# Mutations in a minibinder against a DUF306 domain-containing protein

The target was a DUF306 domain-containing protein from Alphaproteobacteria.

Target sequence: MKRFYILLIYILFIKNNPANAIDPLTWESKGNIIREEVIDFPSGKKFISLKHEGGFETSMARYGSYFCSGNIFYNQKGNLEKMIYACEFIDQKGDKFFAIGSRNKGSDTDRSIGRMTIIEGQKFWKNYEGKICIYGLEYVNKTVFIKAKCN

Starting binder sequence: SALERVLDDMARFSPEARRYAEFLRGEDPEDVEVFLSLVASSADSFPPGSPFAIAARFGQQLEAFKRQ

The two are predicted to dock like this:
Amino acid sequence: MKRFYILLIYILFIKNNPANAIDPLTWESKGNIIREEVIDFPSGKKFISLKHEGGFETSMARYGSYFCSGNIFYNQKGNLEKMIYACEFIDQKGDKFFAIGSRNKGSDTDRSIGRMTIIEGQKFWKNYEGKICIYGLEYVNKTVFIKAKCN
Amino acid sequence: SALERVLDDMARFSPEARRYAEFLRGEDPEDVEVFLSLVASSADSFPPGSPFAIAARFGQQLEAFKRQ
């Protein structure tokens, strides 16, 4: 009797505890390409080092600045073969989170859908370590627009 | 599938939307569905014909279909 009652109360507290319910993180960013370095191979392959930075806003009443750095390798057909990048986000309280992502395929268009993982977070953002963010991105001239949802 | 029907409708909507649908067919369908659902509420926030405007418009259609 007592063990069943204690277990039932414990289950109700877990289900109704708002501290255990973490809403999905969404974020948007707008930024500019600040550095682009290109190595053109004689075969038509291309290596690009790309950096962009700007502002971000989230569904958690947190907003701030971000910086991304990455490398992209295109084969001689102009198709993306490898891409890896990391991003640093710094909110208005100075708390940071960091994400890393990679792609092994893609078109030569100015858009992508991809995944990145929050690998490290400070303070508030520690709660989001390990979250996988699905994003869509578009380049317009040298400006980059990103919308993402993390689960 | 609901996503395939939405992408077929997208491809018939305009030349720009057809090109966008071809792009999305090359991506992971689970990721495409999450992204289309994410932007569905923003249909009027972007210039008509832009990639995010197309995504938002047909994200609304995907959400409506999934409620059936």

All structures and binding effects here are model predictions, and experiments might show otherwise.

## F65→Y

Compared with the starting design, the binder carrying F65→Y showed no real change in predicted affinity. Binder position 65, in helix 4, made no lasting contact with the target as either residue, so the added hydroxyl had no evident partner there. The starting design remained the incumbent.

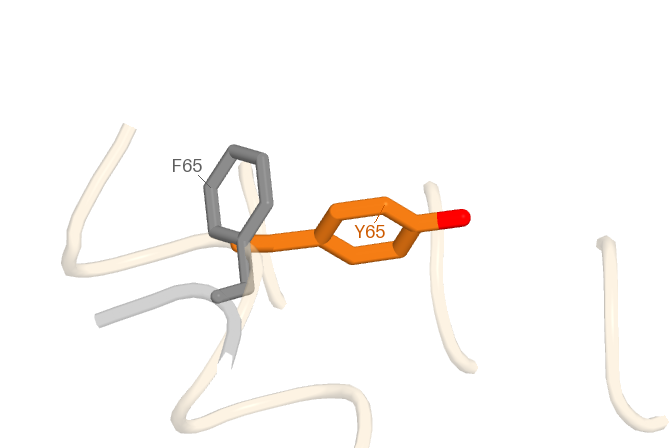
F65→Y, with no target residue near enough to draw; close-ups show old side chains in gray, new ones in orange and target residues in blue. Each close-up shows one of several predicted models, with close polar atoms joined by dashes; some don't hold up in repeat predictions, and the text doesn't count them.

## P51→N

The predicted outcome of P51→N was improved engagement of the target. P51, in a binder loop, had rested against target E138. Asparagine kept that contact and added a hydrogen bond to E138. Its amide can donate to a carboxylate, as proline cannot, which plausibly explained the gain in this background. The variant became the incumbent.

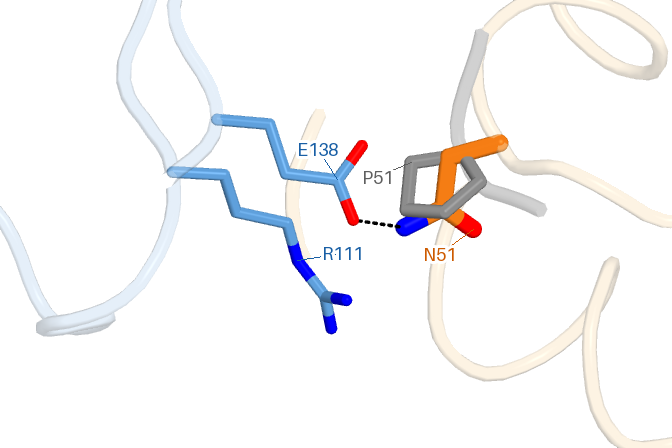
P51→N with target R111 and E138.

## F23→Y

F23→Y was a probable impairment of modelled binding. In binder helix 2, F23 had lain against target D108, R111, S112 and I113. Tyrosine kept only the packing on S112, while hydrogen-bonding to the I113 backbone. Binder E27 also left I113, and binder R19 approached the like-charged target R111. New polar contacts elsewhere apparently did not repay the lost packing, and the mutation was dropped.

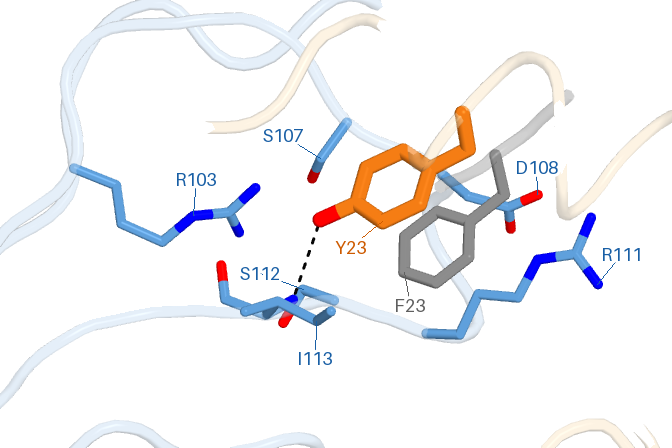
F23→Y with target R103, S107, D108, R111, S112 and I113.

## F13→A and G26→R

The F13→A, G26→R form of the binder was predicted to grip the target about as tightly as the incumbent. Position 13, in binder helix 1, stayed clear of the target. G26, in helix 2, had only grazed target K105, whereas arginine formed a salt bridge with target D108. Such a peripheral charge pair may gain little over hydration. Neither mutation was kept.

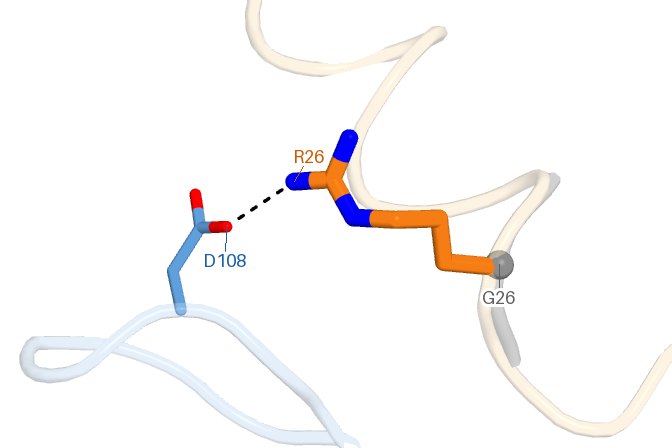
G26→R with target D108.

## D31→E

With D31→E, the binder was expected to bind worse. D31, in binder helix 3, had formed a salt bridge with target R115 and packed against R115 and I134. Glutamate preserved these contacts and also reached target G114, but neighbouring binder E30 lost its own bridge to R115. The longer side chain may have disturbed how the acids shared that arginine. D31 was retained.

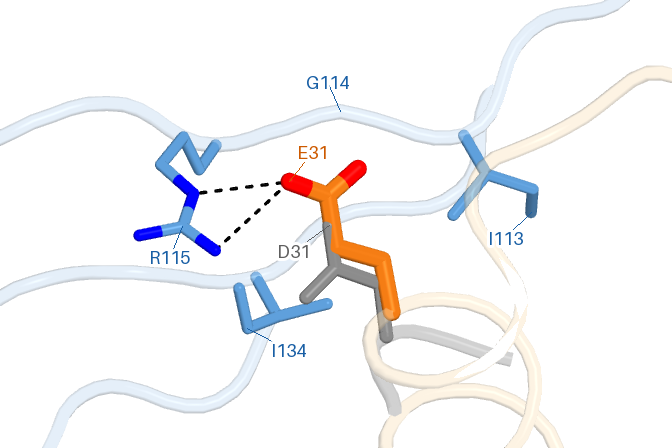
D31→E with target I113, G114, R115 and I134.

## F46→H and Q61→E

The modelled interface with F46→H and Q61→E was likely better than the incumbent's. At binder loop position 46, histidine lay against target K147 as phenylalanine had. Position 61, in helix 4, had no steady contact before or after, and binder F52 lost its packing on target E138. These contacts did not explain the gain, and neither mutation could be credited alone. Both were carried forward.

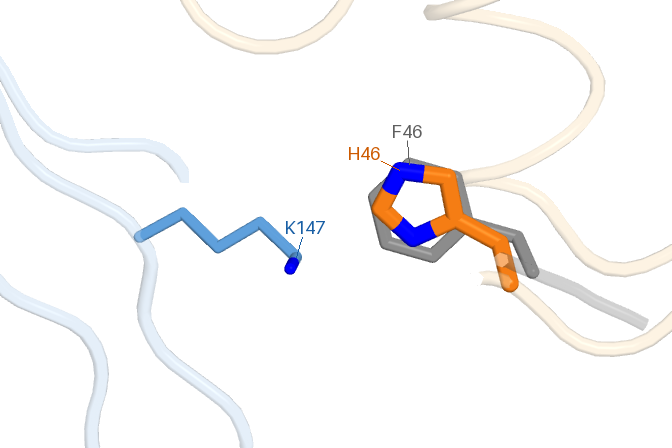
F46→H with target K147.

## D28→Q and P47→R

Relative to the incumbent, the binder carrying D28→Q and P47→R lost predicted affinity. Both positions lay in binder loops and held no lasting target contact in either form. The only added contact was between binder F35 and target K147, leaving the loss unexplained. Altered loop flexibility or extra positive charge near a basic surface were possible causes. The pair was discarded.

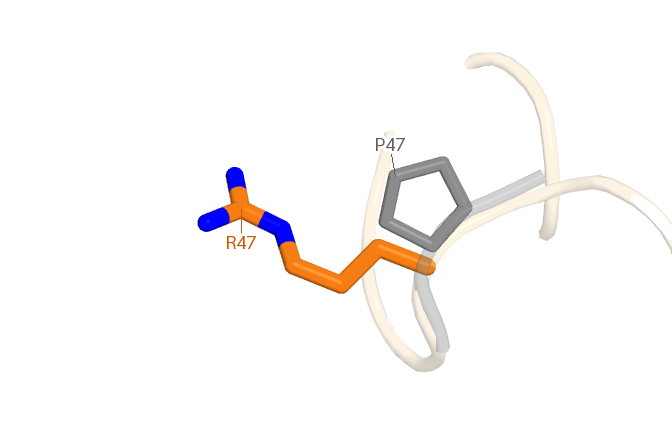
P47→R, with no target residue near enough to draw.

## G26→Y, E27→R, F35→M and N51→H

The computed outcome of G26→Y, E27→R, F35→M and N51→H was a large loss of engagement. Binder E27, in the loop after helix 2, had formed a salt bridge with target R103, and arginine put a like charge there instead. In binder helix 3, M35 kept the contact F35 had made with target I113 but lost G136. Binder Y26 settled against target S107, and H51 bonded to target E138 through a backbone hydrogen bond. Charge repulsion and loss of the aromatic ring were plausible causes, though neither was isolated. The incumbent stood.

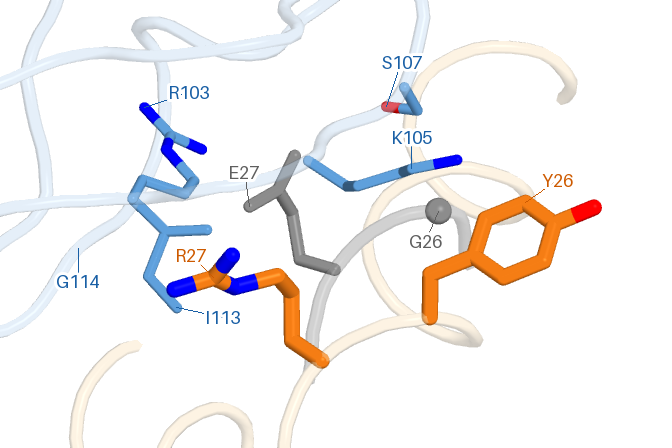
E27→R and G26→Y with target R103, K105, S107, I113 and G114.

## G26→M, D31→N, L38→I and F52→Y

G26→M, D31→N, L38→I and F52→Y together were a probable severe impairment of modelled binding. Neutral N31 reduced the binder's salt bridge with target R115 to a hydrogen bond. In binder helix 3, L38 had touched target T26, K147, A148 and K149, while β-branched isoleucine reached only A148 and K149. Binder Y52, in a loop, exchanged packing on target F145 for hydrogen bonds to the G136 and F145 backbone, and M26 met target S107. Several of these changes could have contributed, and none was kept.

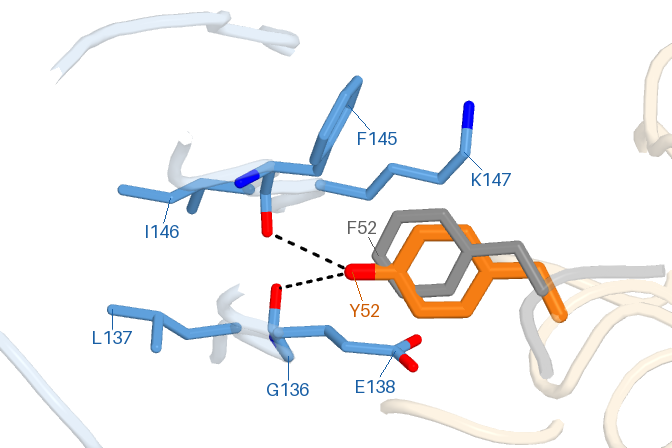
F52→Y with target G136, L137, E138, F145, I146 and K147.

## L24→M, E27→F, D31→L and F35→T

The L24→M, E27→F, D31→L, F35→T form was predicted to grip the target far less tightly. It could not be placed reliably on the target, so its contacts were unknown. The mutations removed the binder acids paired with target R103 and R115, shrank the ring lying on target I113 and G136, and altered L24, which also touched I113. The combined loss of charge pairing and packing probably undid the site. The variant was set aside.

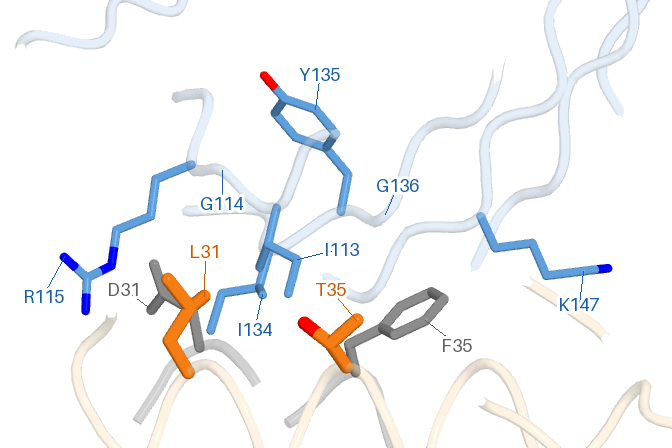
D31→L and F35→T with target I113, G114, R115, I134, Y135, G136 and K147.

## E27→Q and N51→P

With E27→Q and N51→P, the binder was expected to bind much worse. Glutamine lost the salt bridge to target R103 and only brushed target G106 and I113, while binder L24 also left I113. Proline stayed against target E138 but gave up the hydrogen bond. Binder F52 gained packing on target G136, L137 and E138, apparently too little to offset the lost polar contacts. The incumbent was unchanged.

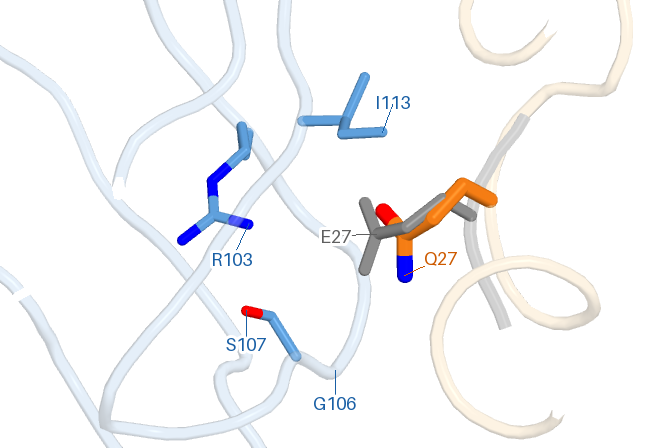
E27→Q with target R103, G106, S107 and I113.

## N51→P and F65→Y

The modelled interface with N51→P and F65→Y was likely worse than the incumbent's. Binder P51 again touched target E138 without a hydrogen bond, and Y65 remained away from the target. Because F65→Y alone had been neutral, the missing bond was the likelier cause in this setting. The larger loss in the preceding variant suggested an additional cost from E27→Q. Neither mutation was adopted.

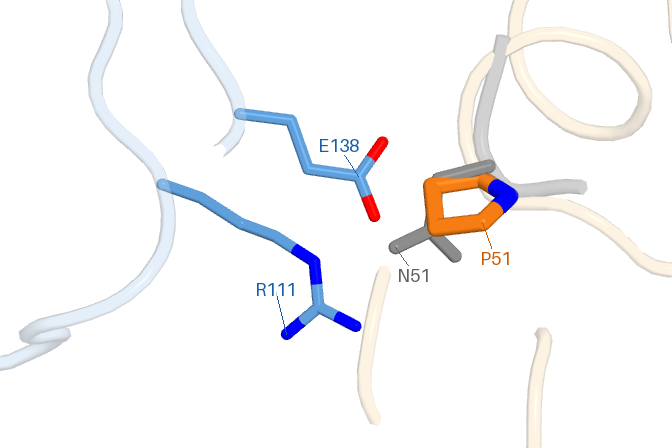
N51→P with target R111 and E138.

## E30→L and V39→G

Compared with the incumbent, the binder carrying E30→L and V39→G showed a large loss of predicted affinity. Both positions lay in binder helix 3. Leucine gave up the salt bridge to target R115, which binder D28 took up, and glycine removed a faint contact with target K147. Binder F23 also lost target I113, and binder E27 lost its bridge to target R103. This spread suggested a shifted pose, perhaps because glycine destabilizes helices. The pair was rejected.

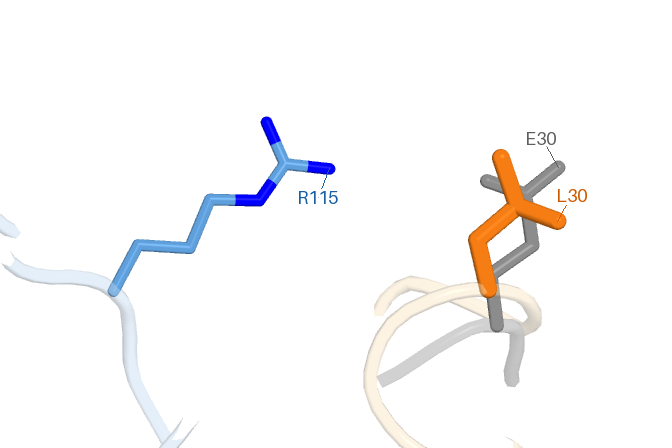
E30→L with target R115.

## F13→L, D28→Q, N51→P and K66→L

The predicted outcome of F13→L, D28→Q, N51→P and K66→L was improved engagement. Binder L13 and L66, in helices 1 and 4, lay off the interface like their predecessors, and Q28 only skimmed target K105. P51 gave up target E138 and this time packed against target F145. Binder F52 gained target G136 and L137, and binder F35 gained target K147, although L24 left target I113.

Closer packing across the target's strands may have replaced the hydrogen bond. However, N51→P and D28→Q had each appeared in poorer variants, so the gain seemed to depend on the combination. This variant became the incumbent.

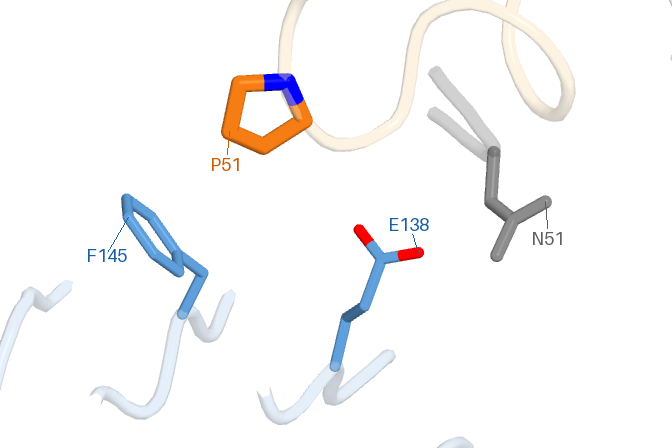
N51→P with target E138 and F145, the old binder laid onto the new pose.

## L38→E and F52→N

L38→E with F52→N was a probable severe impairment of modelled binding. Glutamate abandoned the packing on target T26, K147, A148 and K149 for a hydrogen bond to target N151. Binder F52 had covered target G136, L137, E138, F145, I146 and K147, whereas asparagine held no steady contact. Binder F35 and H46 also lost K147. These polar side chains probably could not replace the broad nonpolar contact, and neither was kept.

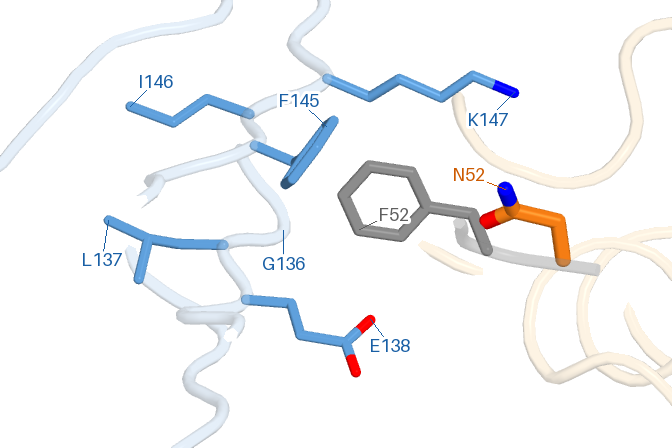
F52→N with target G136, L137, E138, F145, I146 and K147.

## L38→H

The L38→H form was predicted to grip the target about as tightly as the incumbent. Histidine still lay against target T26 and K149, lost K147, and hydrogen-bonded to the A148 backbone. The site thus seemed to accept a polar side chain that preserved part of the packing. With no clear gain, L38 stayed.

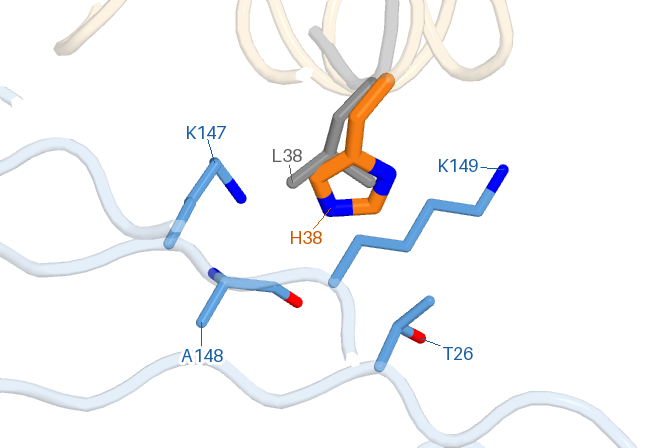
L38→H with target T26, K147, A148 and K149.

## F23→A and F35→N

With F23→A and F35→N, the binder was expected to bind far worse, and no dependable binding geometry emerged. Binder F23 had covered target D108, R111, S112 and I113, and F35 had covered target I113, Y135, G136 and K147. Removing both rings probably stripped the nonpolar core around I113, although their separate shares were unresolved. The incumbent was kept.

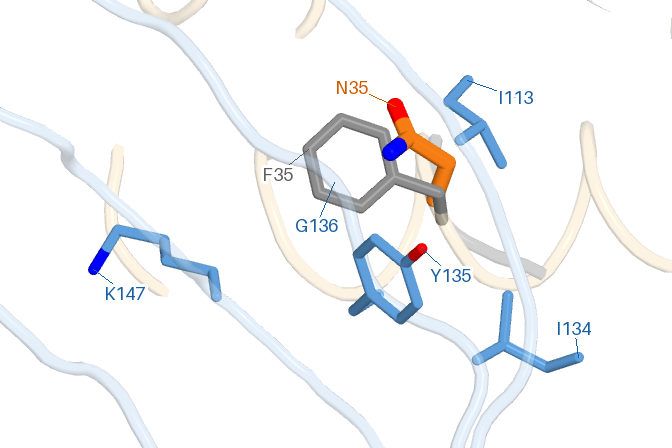
F35→N with target I113, I134, Y135, G136 and K147, the variant laid onto the earlier design's pose.

## Final design

The best design carried F13→L, D28→Q, F46→H, Q61→E and K66→L, with position 51 back to proline. Its predicted binding was far better than that of the starting design, and its interface was modelled with confidence.

Final binder sequence: SALERVLDDMARLSPEARRYAEFLRGEQPEDVEVFLSLVASSADSHPPGSPFAIAARFGQELEAFLRQ

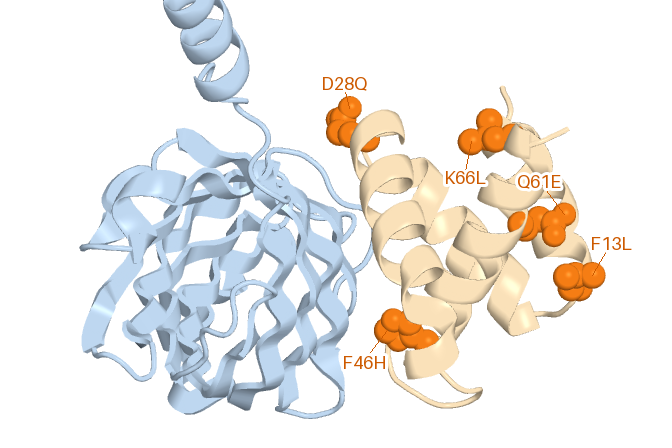
The final complex, with the target in pale blue, the binder in pale orange and side chains that differ from the start as orange spheres.

## What the predictions favored against this target

The predictions favored nonpolar packing across the target's strands. Binder F23 and F35 shared target I113, and binder F52 covered the strands around target G136 and F145. Phenylalanine was preferred at all three, although only position 23 was tested alone. Binder position 38 suited leucine or histidine against target T26 and K149. Binder Y20, V34 and H46 added contacts with target R111, I134 and K147, respectively.

The target's arginines favored acidic partners: binder E27 for R103, and the short D31 for R115, with E30 also worth preserving. Binder position 51 depended on context, favoring asparagine when bonded to target E138 and accepting proline when packed on target F145.

The predictions argued against shrinking the core rings or adding hydroxyls to them, neutralizing or reversing the acids, and, less certainly, placing glycine in helix 3. A new hydrogen bond or salt bridge was no guarantee of better predicted binding, especially when it came at the expense of packing.